Client: The target is dimethyladenosine transferase from Actinomycetota.

Target sequence: MKGASLIINAPAGDIFNLLANPRQHSLIDGSHTVKSLHFGPERLSLGAKFGMNMKVGISYRITNTVVEFEEEKKIAWRHLGRWVWRYELTSITPDQTLVVETFDARPSHLKWWLKLRKSYGYAEIATAKTLVRLKKITEEKSAQR

Starting minibinder: DDWTVDRRRRRVRSPDDGRYYEVEIVTIRDGDEIHRVLLVDDDDDDPYDPQEIIELLIPLERQ

Backbone model:
Amino acid sequence: MKGASLIINAPAGDIFNLLANPRQHSLIDGSHTVKSLHFGPERLSLGAKFGMNMKVGISYRITNTVVEFEEEKKIAWRHLGRWVWRYELTSITPDQTLVVETFDARPSHLKWWLKLRKSYGYAEIATAKTLVRLKKITEEKSAQR
Amino acid sequence: DDWTVDRRRRRVRSPDDGRYYEVEIVTIRDGDEIHRVLLVDDDDDDPYDPQEIIELLIPLERQ
């Protein structure tokens, strides 16, 4: 399991509420592959399904299922039982939160593992960029209070 | 995005115990803004400790 971590100067609730709003996921996506929400609830909950319009050279759609959901602490989703994307939040102060974003992309096949070794570097950079986008959006919102 | 992205392995001194930790840092520059992101690596299956990450990130952000 690999990922990135960043301290964000915003309350855990503000960060979690953004992550729980699937329409806003394209705003923070550091991979530039999530284009828009195809379907889903206004706010996620455990077991919720949501679909994303994706583009990596070609356009396609994915469906995610929320597999972990703890208000202000943890949210995770997977698509078709493959990659799991997880956010874990730890409040440092009421206005300062550690955010850890991880992904688990270990397929059962050895040849897929070898291909994924090259893509881990790209995915690690994408998670780092996602955290910076998340920081900028949530800190801007906090500053406007 | 016009972000500049640099990934480096660095040694960071923890203020809690004075020990040096080898970590991977992604430095992202967006104009005048500099963001230092600490990579998490769990190939050894040790769960990360949020407090250890916090202790490493606080001094890193002050550089």
């Amino acid at each position: 399991m690999k990922g990135a971590s960043l301290i964000i100067n915003a309350p855990a609730g503000d960060i979690f509420n953004l992550l729980a709003n699937p329409r806003q996921h394209s705003l923070i996506d550091g991979s530039h592959t999530v284009k828009s929400l195809h379907f889903g609830p206004e706010r996620l909950s455990l077991g919720a399904k949501f679909g994303m319009n994706m583009k990596v050279g070609i356009s396609y759609r994915i469906t995610n299922t929320v597999v972990e959901f703890e208000e202000e602490k943890k949210i995770a989703w997977r698509h078709l039982g493959r990659w799991v994307w997880r956010y874990e939040l730890t409040s440092i102060t009421p206005d300062q939160t550690l955010v850890v974003e991880t992904f688990d992309a270990r397929p059962s096949h050895l040849k897929w593992w070898l291909k994924l070794r090259k893509s881990y570097g790209y995915a690690e950079i994408a998670t780092a960029k996602t955290l910076v986008r998340l920081k900028k959006i949530t800190e801007e919102k906090s500053a406007q209070r | 995005d016009d972000w500049t992205v640099d990934r480096r392995r660095r040694r960071v001194r923890s203020p809690d115990d004075g020990r040096y930790y080898e970590v991977e840092i992604v430095t992202i520059r967006d104009g005048d803004e500099i963001h230092r992101v600490l990579l998490v690596d769990d190939d050894d299956d040790d769960p990360y400790d949020p407090q250890e990450i916090i202790e490493l990130l606080i001094p890193l952000e002050r550089q």

Consultant: The structures and binding outcomes here are all computer predictions, not measurements.

Client: What does I53L+I54S do to the binder in the first round?

Consultant: Predicted binding is essentially unchanged. Both positions lie in the binder's helix. L53 rests against target L98 as isoleucine does, while the small, polar S54 gives up most of the packing on target I92 and L98. That hydrophobic contact seems dispensable in this pairing. The starting design remains the parent, the best so far, on which each swap is made.

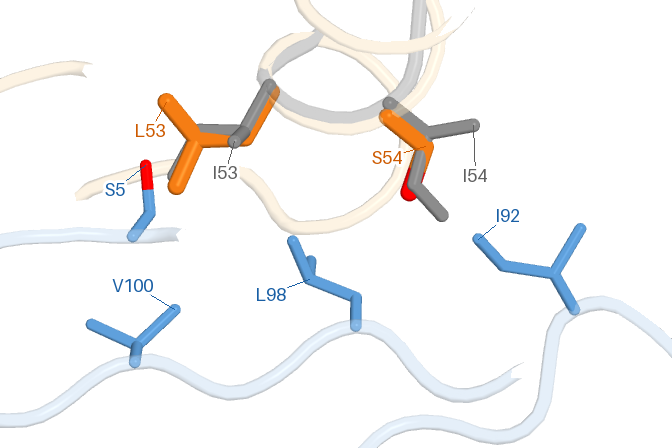
I53L+I54S beside target S5, I92, L98 and V100, with old side chains gray, new ones orange and target residues blue. The close-ups each come from a single predicted structure, whose polar contacts are dashed; only those that persist from model to model count as bonds in the text.

Client: And L57M, further along that helix?

Consultant: The calculation has no real preference, so L57 stays. Leucine lies across target strand residues S5, L6 and I7, and methionine keeps the latter two. A flexible hydrophobic side chain of similar size appears to be an adequate substitute.

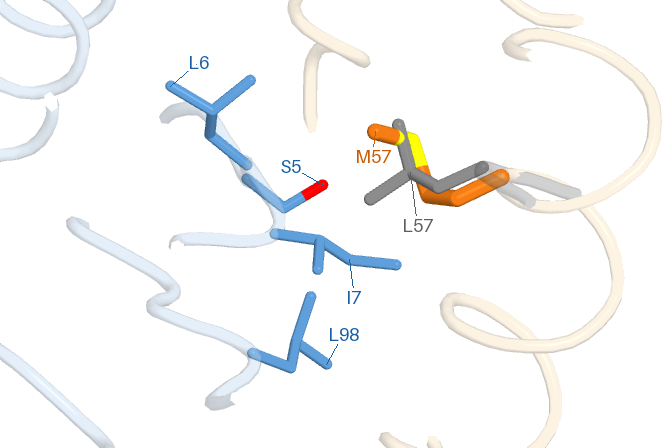
L57M near target S5, L6, I7 and L98.

Client: What about D1E+V40I?

Consultant: Predicted binding holds level, and neither swap is kept. At the binder's N-terminus, glutamate preserves the salt bridge to target R133. In its third strand, I40 retains valine's backbone hydrogen bond to target G3 and its packing on G3 and A4. Both swaps conserve the chemistry, though binder D41 now sits near the like-charged target E124.

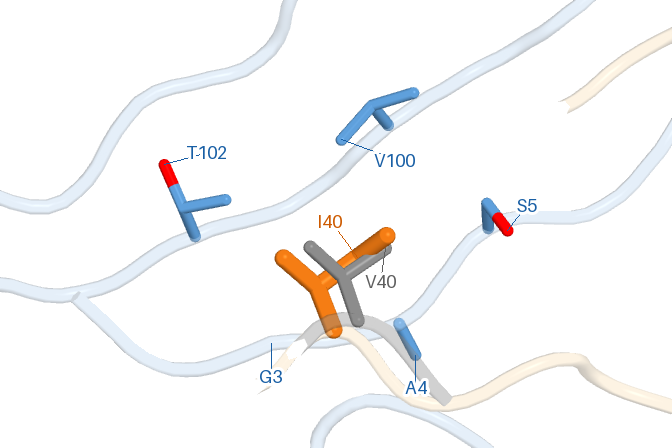
V40I with target G3, A4, S5, V100 and T102.

Client: How does V26S+D41Y fare?

Consultant: It is predicted to weaken binding and is dropped. V26, in the binder's second strand, covers I125 and A128 on the target helix, whereas serine only grazes A128. Y41 leans on target K2 but cannot form aspartate's salt bridge. Binder V5 and L39 also lose packing, while D1 gains a salt bridge to target K129. Thinner hydrophobic cover is a plausible cause, but either swap could contribute.

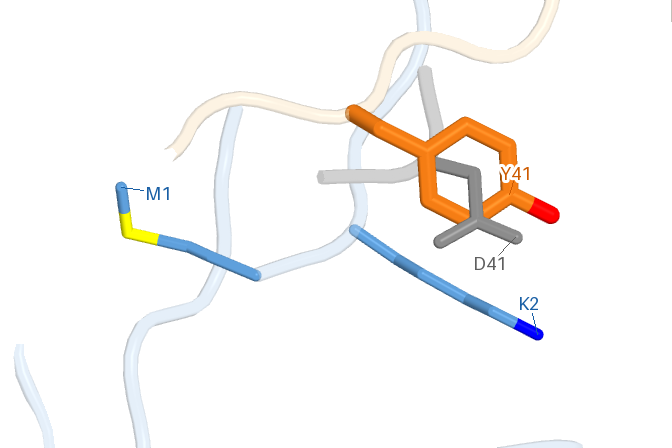
D41Y beside target M1 and K2.

Client: What happens with R7G?

Consultant: The calculation disfavors it, so R7 stays. From the binder's first strand, arginine pairs with target E124 and lies against I125. Glycine does neither, and binder V5 and V26 lose I125 too. I infer that arginine both complements the charge and supports the surrounding packing. Glycine may also loosen the strand.

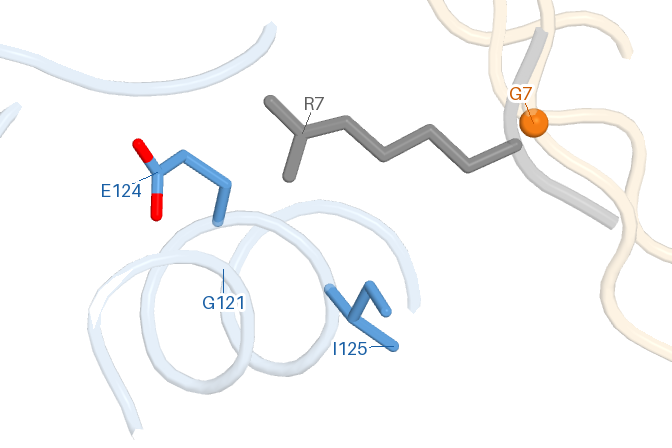
R7G opposite target G121, E124 and I125.

Client: Where does D1Y+P50Q come out?

Consultant: It is predicted to impair binding severely, and the parent stands. Y1 loses the salt bridge to target R133 and finds no lasting replacement. Q50, in the binder's helix, keeps proline's contact with target T90, adds L98 and hydrogen-bonds to E88, while binder Y48 stops packing on E88. The lost charge or the lost rigidity of proline could be responsible, and this round cannot separate them.

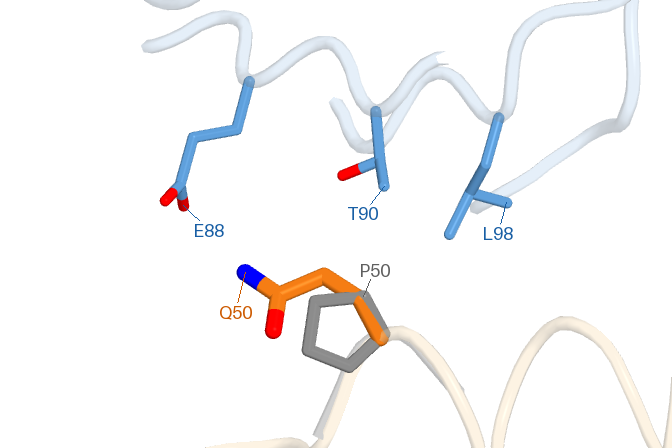
P50Q near target E88, T90 and L98.

Client: What does Y48R do?

Consultant: It leaves predicted binding about where it was and is not adopted. In the loop before the binder's helix, tyrosine hydrogen-bonds to target E88 and packs on E88 and V100. Arginine gives all that up and merely brushes target M1, which suggests that tyrosine's contacts bring little net benefit.

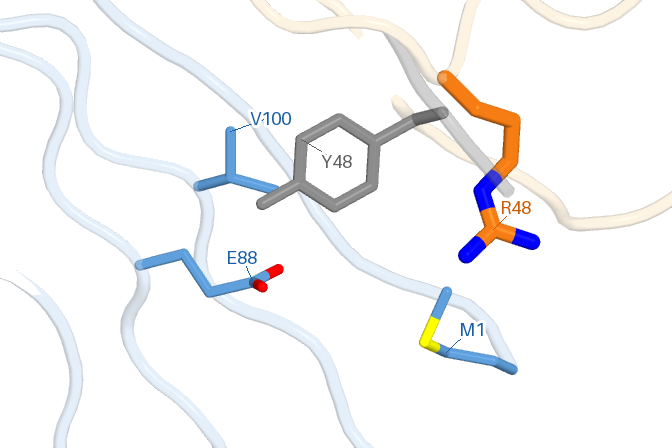
Y48R with target M1, E88 and V100.

Client: And D42Y+Y48F together?

Consultant: The calculation rates the pair on a par with the parent, which is retained. F48 still packs on target E88 and V100 but lacks the hydroxyl for the hydrogen bond. Y42, in the same loop, keeps the backbone hydrogen bond to target M1 while losing the packing there, and binder D41 picks up packing on target K2.

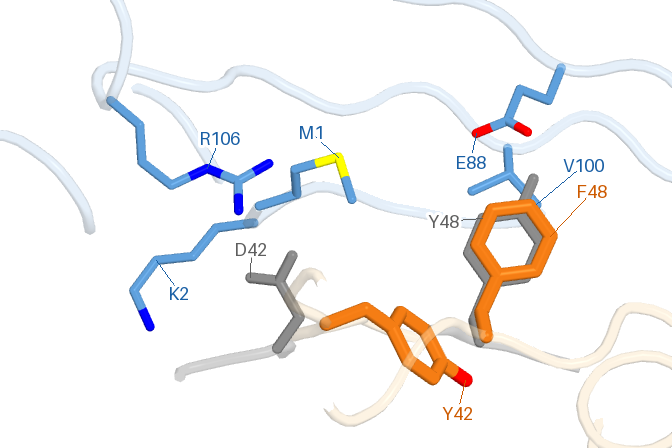
D42Y+Y48F among target M1, K2, E88, V100 and R106.

Client: How about L38R?

Consultant: Binding is predicted to weaken, so leucine stays. Position 38 is in the binder's third strand, which pairs with the target's N-terminal strand. Its backbone hydrogen bonds to target S5 survive, but its neighbors V37 and L39 both lose contact with target A4. The long, charged side chain may disturb how the strands sit together.

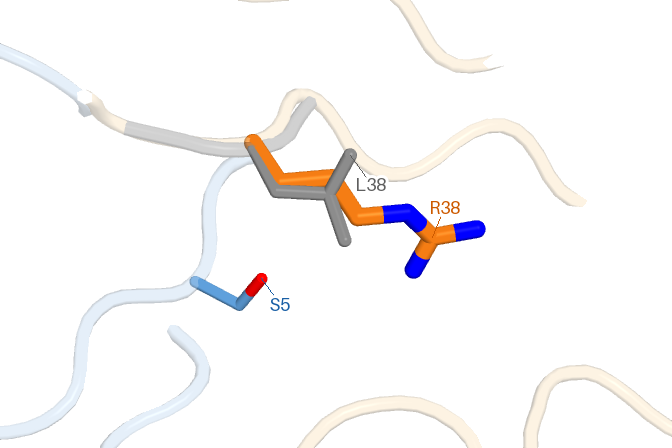
L38R next to target S5.

Client: What is the outcome for L38E+L39Q?

Consultant: The calculation strongly disfavors it, and it is discarded. The hydrogen bonds to target S5 again persist. Q39 keeps leucine's contact with target E124 but loses A4, and binder V26 comes away from target I125. This stretch seems to need hydrophobic side chains as well as backbone pairing, though the cost cannot be divided between the swaps.

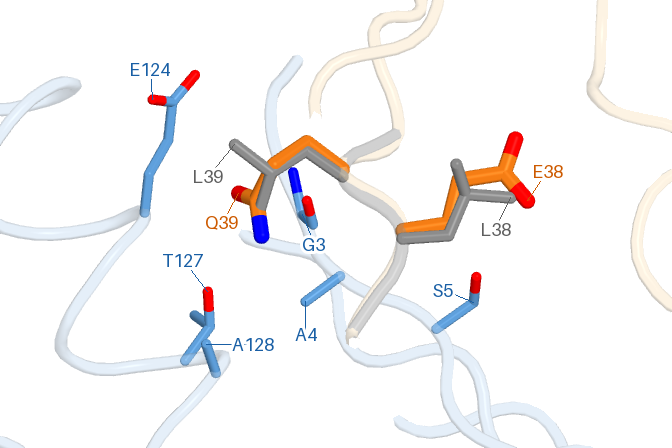
L38E+L39Q facing target G3, A4, S5, E124, T127 and A128.

Client: What about Y48L?

Consultant: It is predicted to strengthen binding, and it becomes the new parent. Leucine gives up tyrosine's interactions with target E88 and V100 and makes no persistent target contact. The contacts do not explain the gain, since arginine also sheds those interactions without benefit.

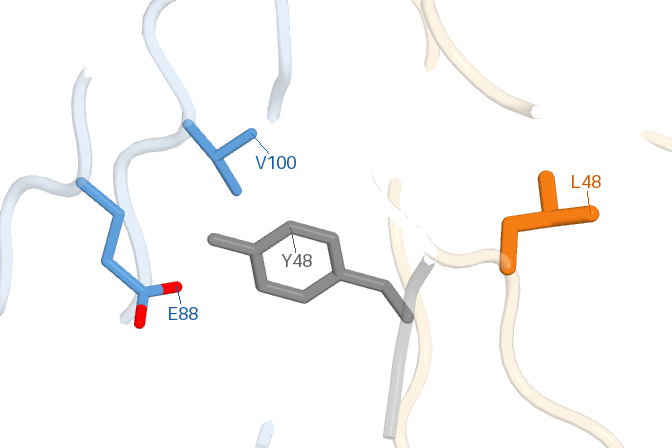
Y48L near target E88 and V100.

Client: On that parent, what does I58V do?

Consultant: No meaningful change in binding is predicted, so I58 remains. Either side chain at this helix position only skims target I7, leaving little to lose with one carbon fewer. Elsewhere, binder D30 gains packing on target K136.

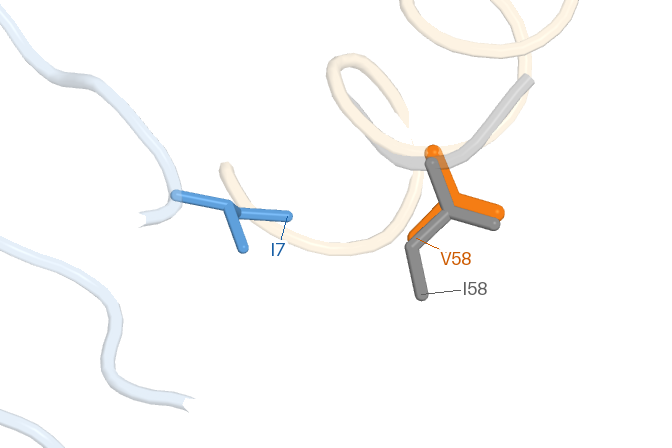
I58V beside target I7.

Client: And V40F?

Consultant: A large drop in binding is predicted, and valine stays. Phenylalanine keeps the backbone hydrogen bond and packing at target G3 and adds contacts with A4, V100 and T102. However, binder L38 loses one of its hydrogen bonds to target S5. The ring probably crowds the strand pairing in a space that accommodates isoleucine, so touching more residues need not help.

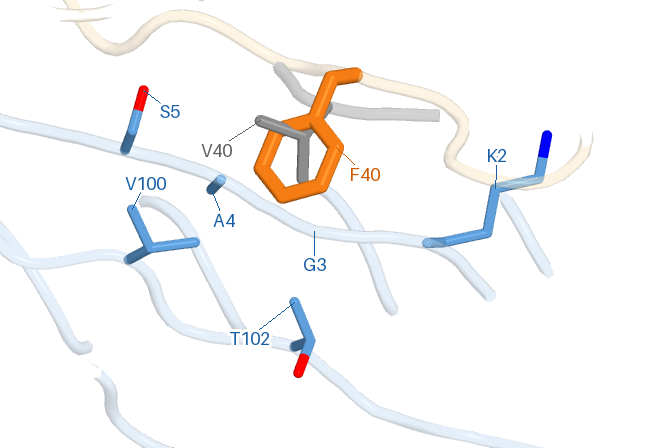
V40F among target K2, G3, A4, S5, V100 and T102.

Client: How does E33H+R36K compare?

Consultant: The calculation is indifferent, and the parent carries on. Both sit in the binder's third strand. H33 loses the salt bridge to target K136, and binder W3 loses contact with that lysine too. K36, like arginine, hardly reaches target L6. The E33 bridge looks expendable, perhaps because binder D30 also pairs with K136.

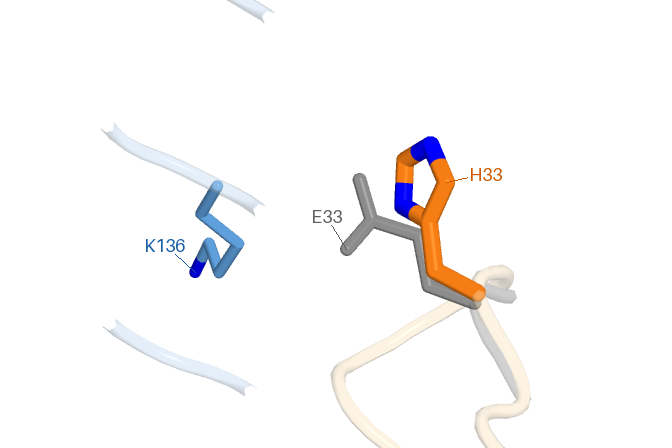
E33H near target K136.

Client: What about E33D+D41N?

Consultant: Predicted binding is again much the same, so neither is taken up. The shorter D33 still bridges to target K136, and binder D30 adds packing there. N41 trades the salt bridge with target K2 for a hydrogen bond, suggesting that a neutral polar partner can serve that lysine.

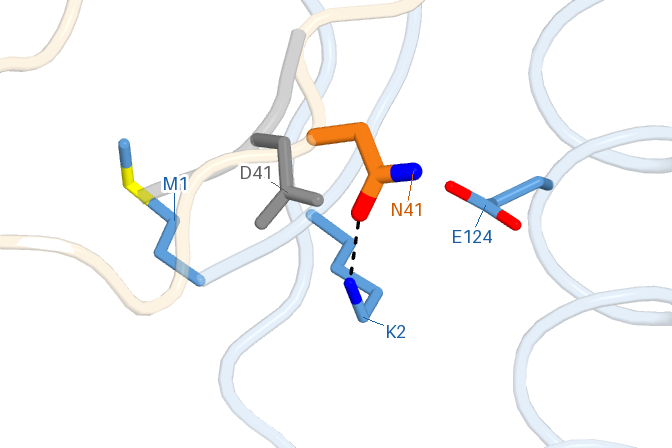
D41N with target M1, K2 and E124.

Client: What does R36Y+D42Y give?

Consultant: The pair is predicted to improve binding and joins Y48L in the parent. Y36 has only the same faint contact with target L6 as arginine. Y42 keeps the backbone pairing and packing with target M1, drops a second hydrogen bond to it, and extends to target T102. That broader packing may help, but D42Y brings no gain alongside Y48F, and neither swap appears alone, so the credit belongs to the pair.

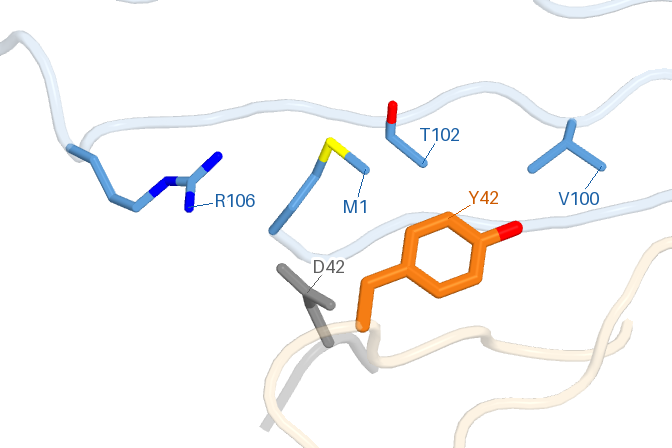
D42Y beside target M1, V100, T102 and R106.

Client: And D1E+V40I on this parent?

Consultant: As before, the calculation shows no clear difference, and the swaps are left out. E1 keeps the salt bridge to target R133 and the packing on H32, but loses the hydrogen bond that D1 makes to H32 in this parent. I40 holds on to target G3 and adds A4 and S5, while binder D41 loses its packing on target K2. These small changes may offset each other.

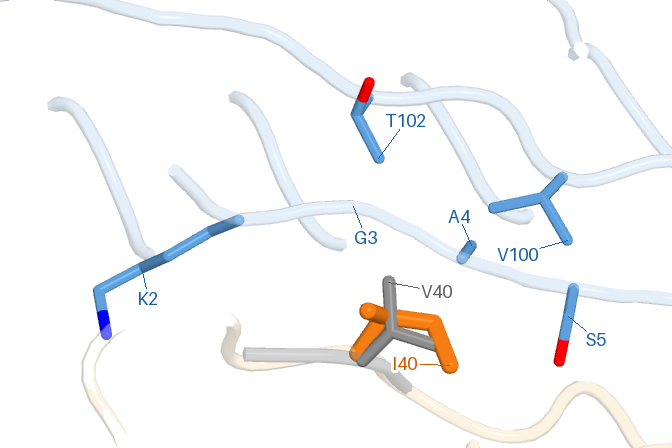
V40I near target K2, G3, A4, S5, V100 and T102.

Client: Which design is best overall?

Consultant: The one carrying R36Y+D42Y+Y48L. It is predicted to bind better than the starting design, and its interface is modelled with confidence.

Its sequence: DDWTVDRRRRRVRSPDDGRYYEVEIVTIRDGDEIHYVLLVDYDDDDPLDPQEIIELLIPLERQ

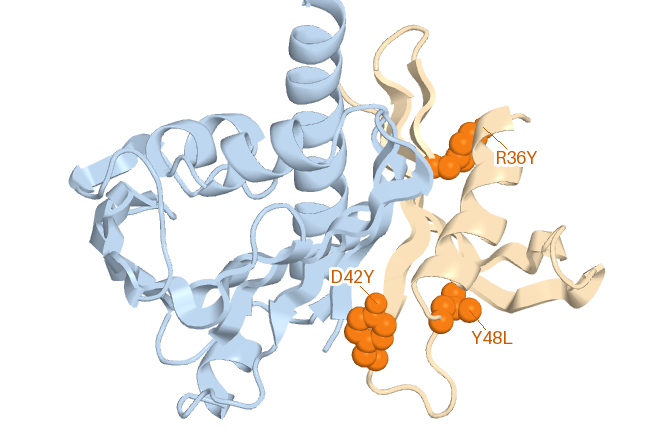
The final complex, with the target pale blue, the binder pale orange and the side chains that differ from the start as orange spheres.

Client: So what does this target want from a binder?

Consultant: The predictions favor a strand that pairs with the target's N-terminal strand, through backbone hydrogen bonds from binder positions 38, 40 and 42 to target S5, G3 and M1. They favor leucines at 38 and 39, and valine or isoleucine at 40.

Against the target helix, the modelled binder presents W3, V5, V26, I28 and V37 as a hydrophobic face over target I125, A128 and V132, though of these only V26 is varied. Charges flank that face, with binder R7 meeting target E124 and an acid at position 1 meeting target R133. The binder's helix covers target I7, T90 and L98 and tolerates modest changes, as do binder positions 33 and 41. Leucine is favored at 48, as are tyrosines at 36 and 42 together.

The predictions argue against glycine at 7, arginine at 38 and especially phenylalanine at 40. They also disfavor V26S+D41Y and, strongly, D1Y+P50Q and L38E+L39Q, although those warnings apply to the swaps as pairs.